Designing a nanobody against ribosomal protein bL17

A proline, a residue that helices rarely accommodate, sits in a helical stretch of bL17, a protein of the bacterial large ribosomal subunit. Around it lie greasy and charged side chains, and this surface is the target for a nanobody. All the structures and binding effects here come from calculation rather than experiment.

Target: MRHNKKKITLGREKKPREAMFRNLAQSLILHGNIRTTQAKAKALRGVIEPLITIAKKADGLTARRQIQAVLYTDEAINKLVKEVGSKYKDRQGGYTRVIKLPPRKNDGALMARIELV

Starting nanobody: QVQLVESGGGLVQAGGSLRLSCAASERTDGIRGMGWFRQAPGKEREFVAAIYRFFGITDYADSVKGRFTISRDNNKNTISLQMNSLKPEDTAVYYCAAQDESTTGRFPDSVDHWGQGTQVTVSS

Predicted starting complex, target first:
């Protein structure tokens, strides 16, 4: 049978990638915006958008457990639940904006700012 | 372009269990989340469950919470829906759904790919 191994499969290392996205999500929630590569900013939307959706639900312990799987400081958790979730209560997605930035000088990396809208 | 193939549908008695599976045809499309919708005759398609790529985040419709469990098999790019304590009201065509990596928002509002559906019938 044909073998179709793709680059995406090789980039699916779970623990180092999760730690990076956890830290980026923390920073985005706490500061409202962060600067990173375009690739990381696009992927971070896939973490933040579901997390805000969960925070909007009045689902108590279940929602908190899923949020704690991502965020690890009381400050970030409280901000997500009390401020961010409430701010977007009537919005059904599109909680983030990605703004392209000039390439990074040393290596030409495609950079972006991702921010809560 | 990803293609989604459901399996595991069938006829089951009320109170019984059934397990649905959905396999994605390609991994190159960058799937951020996958899940299930269902449609009973004469009704609109409704959200059932979602599982997202990172951190095992899941979401369920209130009507199935506690009875249904969505899971992902990372080795096969496949999701499953374990349906326990089935009721006649769960009778529907169940559709696998997927959300692209770039898409954001709630799963019910942000589906990019649909399967063909599999019939689940729960008899009283």
């Amino acid at each position: 049978m044909r073998h179709n191994k793709k680059k995406i499969t090789l980039g699916r290392e779970k623990k180092p990638r999760e730690a990076m996205f956890r830290n980026l999500a923390q920073s985005l929630i706490l500061h409202g915006n962060i600067r990173t590569t375009q690739a990381k900013a696009k992927a971070l939307r896939g973490v933040i958008e579901p997390l805000i959706t969960i925070a909007k639900k009045a689902d108590g312990l279940t929602a908190r457990r899923q949020i704690q799987a991502v965020l690890y400081t009381d400050e970030a958790i409280n901000k997500l639940v009390k401020e961010v979730g409430s701010k977007y209560k009537d919005r059904q997605g599109g909680y983030t904006r990605v703004i392209k930035l000039p390439p990074r000088k040393n290596d030409g990396a495609l950079m972006a700012r991702i921010e809560l809208v | 372009q990803v293609q989604l193939v459901e399996s595991g549908g069938g006829l089951v008695q009320a109170g019984g269990s059934l397990r649905l599976s959905c396999a994605a045809s390609e991994r190159t499309d960058g799937i951020r989340g996958m899940g299930w919708f269902r449609q009973a005759p004469g009704k609109e398609r409704e959200f059932v469950a979602a599982i997202y790529r990172f951190f095992g985040i899941t979401d369920y419709a209130d009507s199935v919470k506690g009875r249904f469990t969505i899971s992902r098999d990372n080795n096969k790019n496949t999701i499953s829906l374990q349906m326990n304590s089935l009721k006649p009201e769960d009778t529907a065509v169940y559709y696998c759904a997927a959300q692209d990596e770039s898409t954001t928002g709630r799963f019910p509002d942000s589906v990019d790919h649909w399967g063909q559906g599999t019939q689940v019938t729960v008899s009283s």

Numbering runs sequentially along each chain, without an antibody scheme. Every swap is in the nanobody, and each round is compared with the template, the best design so far.

Round 1 makes R27S, F55S and R106V, and the predicted effect is strongly negative. In the template, CDR2's Phe55 nestles among the target's Glu18, Phe21, Arg22, Val47 and Val70, CDR1's Arg27 rests on target Thr9, and CDR3's Arg106 grazes the surface. The variant has no reliable placement. Losing the ring is a plausible cause, though the swaps cannot be separated.

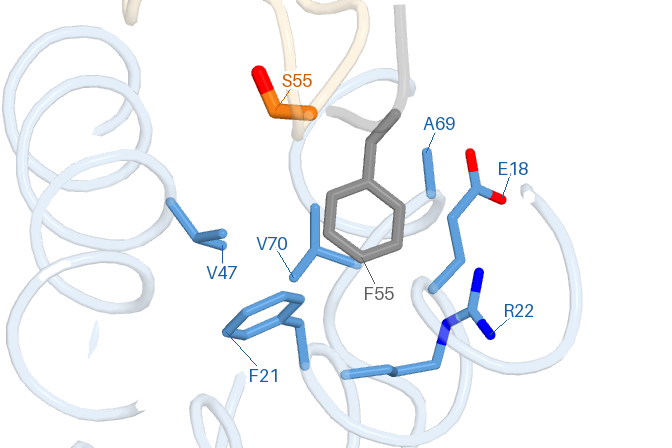
F55S overlaid on the template's pose near Glu18, Phe21, Arg22 and Val47, with the old side chain gray, the new one orange and target residues blue. Each close-up shows one of several predicted models, with close polar atoms joined by dashes; the text follows the consensus of the predictions, so the two can differ.

Round 2, with F54L, G56P and G105M, is predicted to impair binding. The nanobody's Phe54 lies against target Arg17, Phe21 and Val47, while its Gly56 brushes target Gln66 and its Gly105 has no lasting contact. No dependable pose emerges. Leucine offers less flat surface, and proline may strain CDR2.

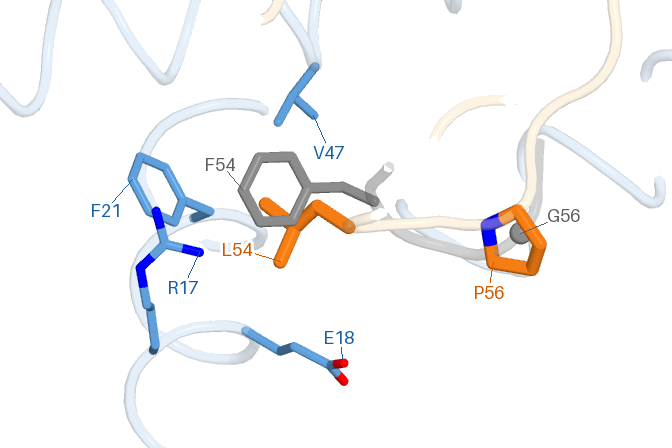
F54L and G56P, with target Arg17, Glu18, Phe21 and Val47.

In round 3, R27I, G30A and I57Y give a design far inferior by the score. The nanobody's Ile57 sits on target Pro50 and Ile54, where tyrosine may be too bulky. The CDR1 swaps alter the residue touching target Thr9 and a glycine with no stable contact. The new pose is too uncertain to assign blame.

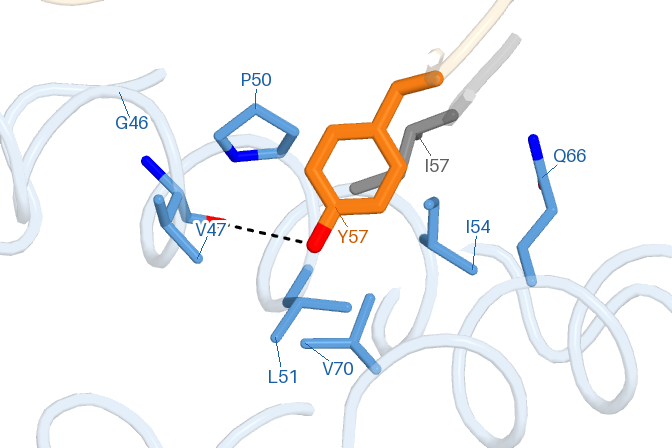
I57Y, with target Pro50, Leu51, Ile54 and Val70.

Round 4 combines F55W, G56Y and I57L, which are predicted to diminish binding. Two large rings enter CDR2 side by side, where the template already fits against target Phe21 and Val47. Crowding is possible, but the model cannot place this variant with confidence.

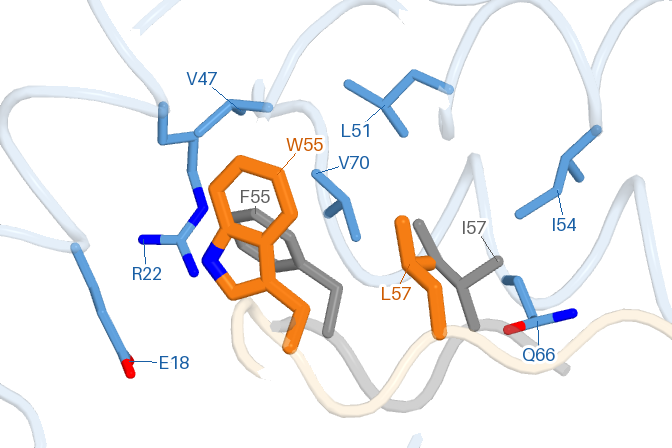
F55W and I57L, with target Glu18, Arg22, Val47 and Ile54.

Round 5 brings R32N, T103G and T104V, and the predicted effect is positive. CDR1's Arg32 leaned on target Gly46, which the shorter asparagine only skims, and neither new CDR3 residue holds a contact. Elsewhere, the nanobody's Arg106 settles against target Glu49, and its Arg53 is no longer close to target Arg17. Better charge matching may explain the gain. All three swaps enter the template.

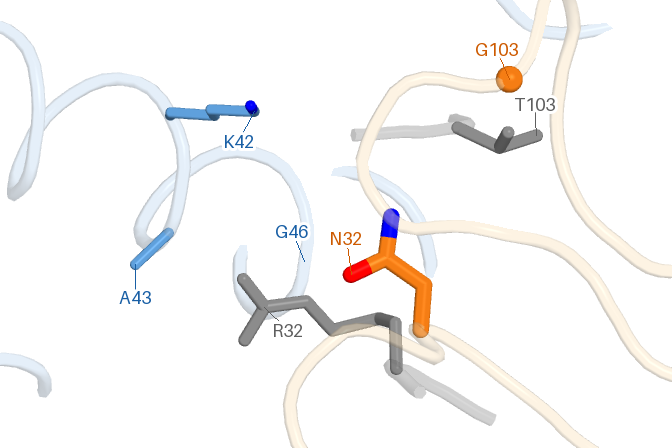
R32N and T103G, with target Lys42, Ala43 and Gly46.

F55L, E101D and S102I, in round 6, are predicted to impair binding severely. The nanobody gives up the Phe55 ring and shortens Glu101, which rests on target Lys42, while its Ser102 has no steady partner to lose. Aspartate keeps the charge but may lack the reach, although no trustworthy pose is available to check this.

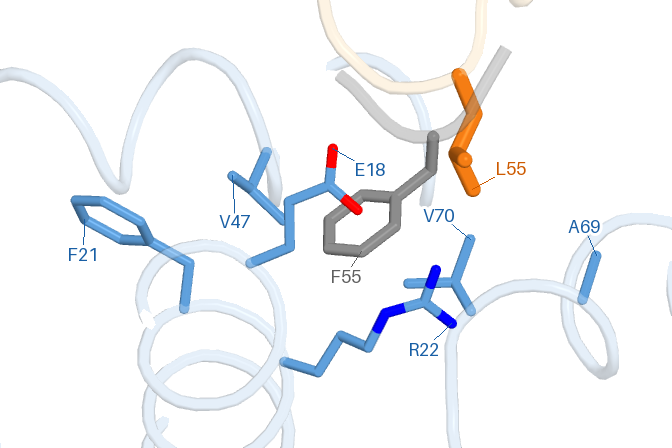
F55L, with target Glu18, Phe21, Arg22 and Val70.

Round 7 tries I57Y, D59E and R106W, with a strongly negative predicted effect. By now the nanobody's Ile57 touches target Pro50, Leu51, Ile54 and Val70. Its Asp59 forms a salt bridge with target Lys57, and its Arg106 another with target Glu49. The swaps lengthen one charged partner, neutralize the other and may overfill the greasy patch, and the pose becomes unreliable.

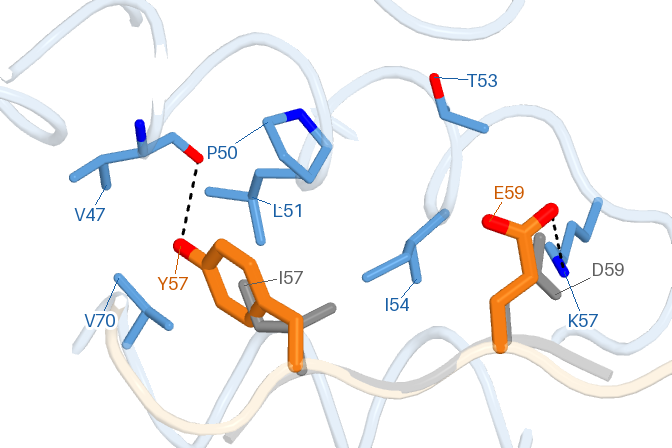
I57Y and D59E, with target Pro50, Ile54, Lys57 and Val70.

Round 8 makes F55M alone, and the design is far inferior by the score. Methionine still reaches target Glu18, Arg22 and Val70 but lets go of Phe21 and Val47. The nanobody's Ile57 also leaves target Pro50, while its Phe54 picks up target Glu18. A flexible chain seems unable to replace the ring's broad hydrophobic face.

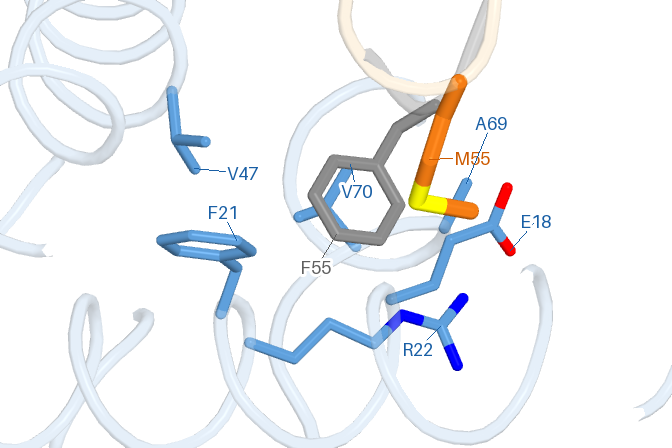
F55M, with target Glu18, Phe21, Arg22, Val47 and Val70.

In round 9, I57P, T58P and S102T are predicted to diminish binding sharply. The nanobody's Thr58 makes a backbone hydrogen bond with target Gln66, next to the packing from Ile57. Prolines lack a backbone NH and restrict the chain, so a pair could distort this stretch. No credible pose shows whether they do, or what the CDR3 swap contributes.

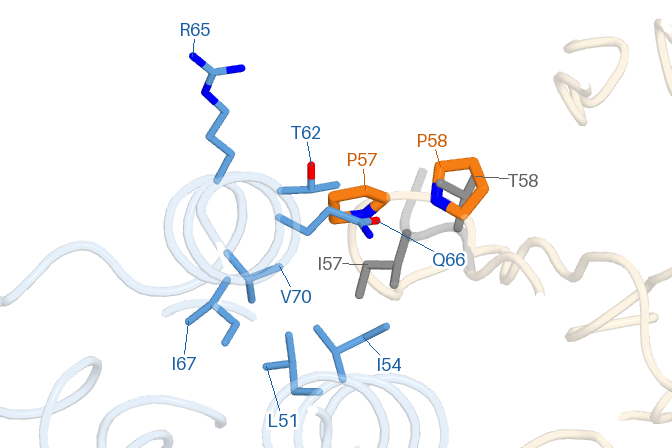
I57P and T58P overlaid on the template's pose, with target Leu51, Ile54, Gln66 and Val70.

Round 10 is the single swap Y52R, and its predicted effect is heavily negative. CDR2's Tyr52 lies against target Pro50, a classic pairing of an aromatic face with a proline ring. Arginine trades that face for a mobile, charged chain, and the model finds no convincing pose.

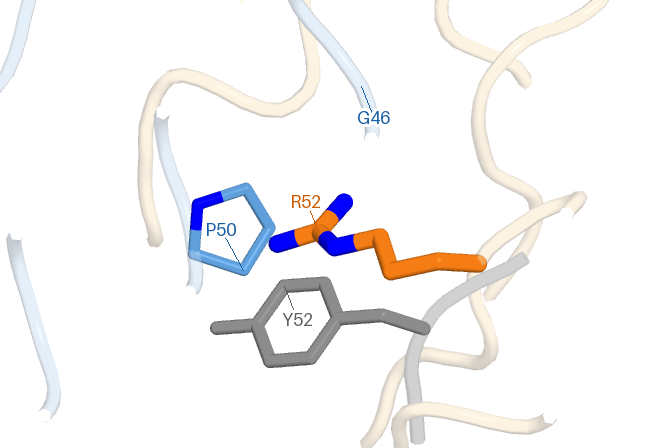
Y52R, with target Gly46 and Pro50.

Round 11 takes F55L by itself, which is predicted to impair binding. Leucine keeps target Glu18, Phe21, Arg22 and Val47 but misses Val70. The nanobody's Ile57 shifts from target Pro50 to Val47, and its Asp59 gains a hydrogen bond to target Gln66. Leucine costs less than methionine did, perhaps because it retains Phe21 and Val47.

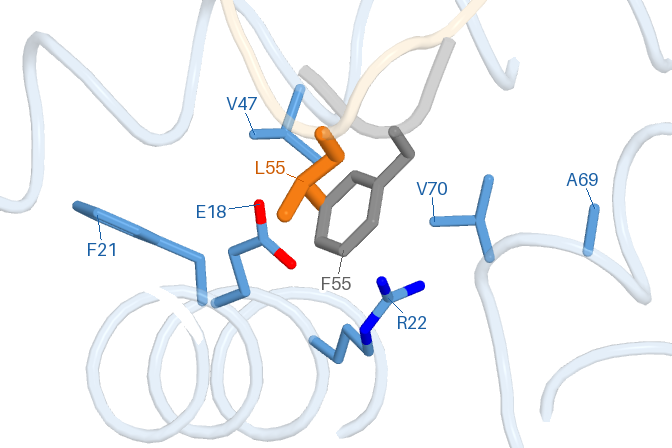
F55L, with target Glu18, Phe21, Arg22, Val47 and Val70.

With D59R, S102W and R106W, round 12 is far inferior by the score. Arginine puts a positive charge where the nanobody's Asp59 paired with target Lys57. Tryptophan at 106 cannot keep the salt bridge to target Glu49, and another adds bulk at 102. Any of these could account for the lack of a settled pose.

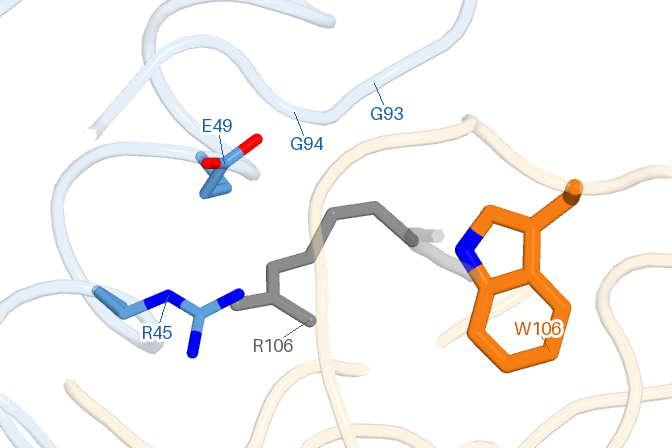
R106W overlaid on the template's pose, with target Arg45, Glu49 and Gly93.

Round 13 introduces G56R, T58N and S102L, predicted to diminish binding greatly. The nanobody's Gly56 and Thr58 both adjoin target Gln66, and its Ser102 still has no regular partner. Replacing the glycine may hinder the CDR2 turn, but with the placement uncertain, the contacts offer no explanation.

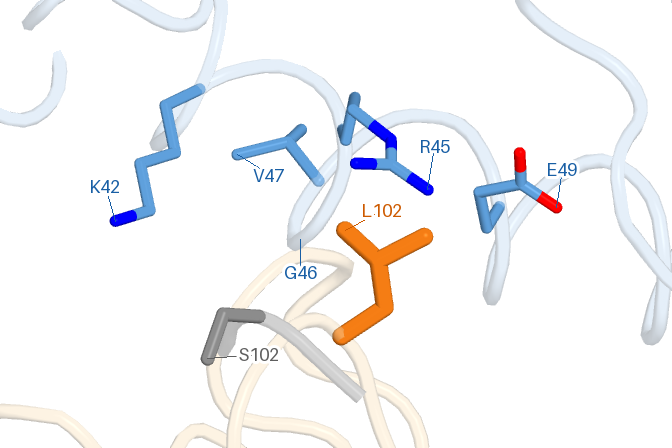
S102L overlaid on the template's pose, with target Lys42, Arg45, Gly46 and Glu49.

For Y52N, in round 14, the predicted effect is strongly negative. Small, polar asparagine cannot cover target Pro50 as the nanobody's tyrosine does, and again no reliable pose results. Together with Y52R, this suggests that the ring matters.

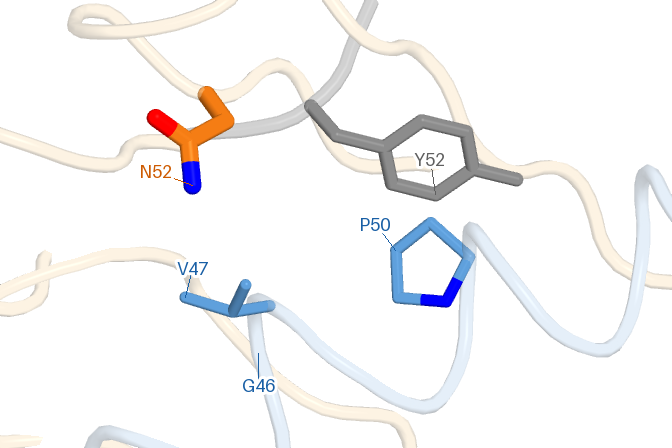
Y52N, with target Gly46, Val47 and Pro50.

Round 15 joins I57L, D100L and G105L, and is predicted to boost binding. The nanobody's Leu57 keeps target Ile54 and adds Gln66, giving up Pro50, Leu51 and Val70. Neither CDR3 leucine holds a contact, yet neighboring Val104 now lies on target Glu49 and Gly93. The nanobody's Arg106 stops packing on Glu49 and nears the like-charged target Lys57. A reshaped CDR3 may be responsible, but no swap can take sole credit, and I57L was also part of round 4's loss. All three pass into the template.

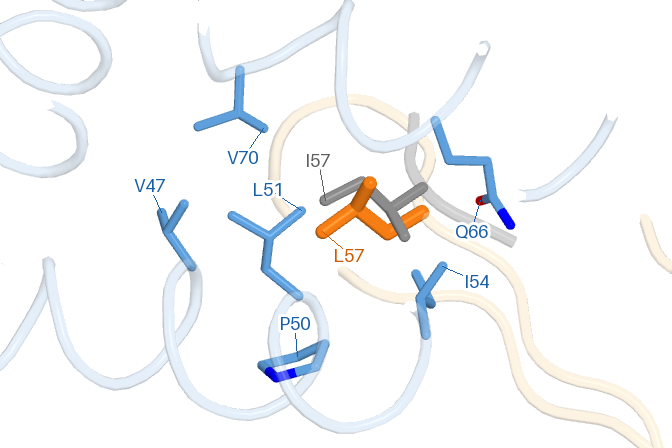
I57L, with target Pro50, Leu51, Ile54, Gln66 and Val70.

Round 16 makes S102P, which is predicted to improve binding. In this template, the nanobody's Ser102 hydrogen-bonds to the backbone of target Lys42 and Gly46 and touches Arg45. Proline gives up those bonds and packs against Lys42 and Arg45, while framework Asp62 gains a salt bridge with target Lys57. The compact ring may stiffen CDR3 in a useful shape. The swap is kept.

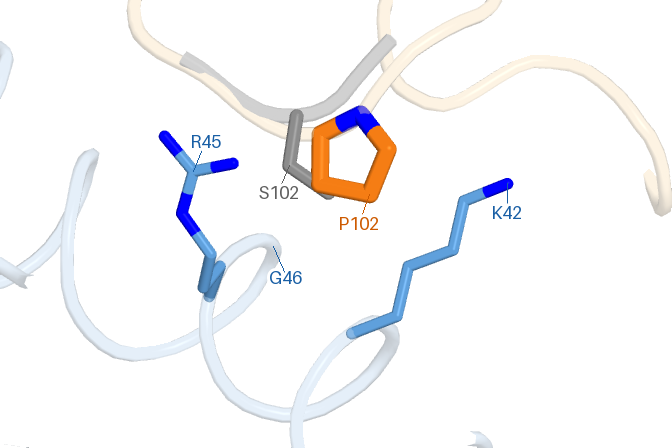
S102P, with target Lys42, Arg45 and Gly46.

The best design overall carries R32N, I57L, D100L, S102P, T103G, T104V and G105L. It is far superior to the start by the score, and its interface is modelled with confidence.

Final nanobody: QVQLVESGGGLVQAGGSLRLSCAASERTDGINGMGWFRQAPGKEREFVAAIYRFFGLTDYADSVKGRFTISRDNNKNTISLQMNSLKPEDTAVYYCAAQLEPGVLRFPDSVDHWGQGTQVTVSS

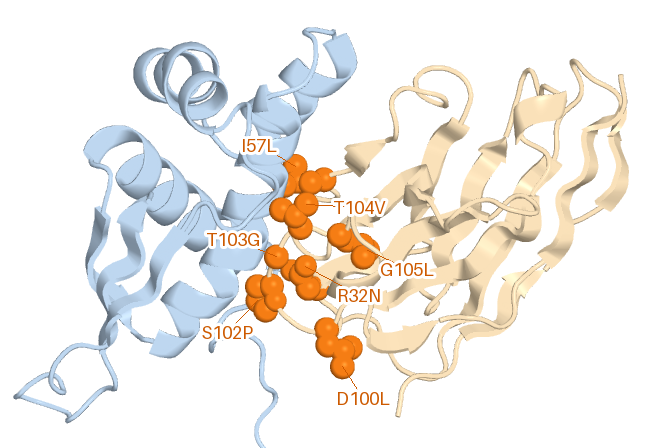
The final complex, with the target pale blue, the nanobody pale orange and side chains that differ from the start as orange spheres.

The predictions favor an aromatic core in CDR2. The clearest cases are the nanobody's Tyr52 on target Pro50 and its Phe55 among target Glu18, Phe21, Arg22, Val47 and Val70. Beside them, Phe54 covers target Phe21 and Val47, and a mid-sized aliphatic residue at 57 suits target Leu51 and Ile54.

Around that core, the favored design offers Thr58 to hydrogen-bond with target Gln66, Asp59 and Asp62 to pair with target Lys57, and Glu101 to pair with target Lys42. In CDR3, Pro102 fits against target Lys42 and Arg45, Val104 against Glu49 and Gly93, and Phe107 against Gln92.

The predictions argue most directly against giving up the rings at nanobody positions 52 and 55. They also disfavor tyrosine at 57, prolines in CDR2 and replacing Gly56 or Asp59, though that evidence comes only from combined swaps.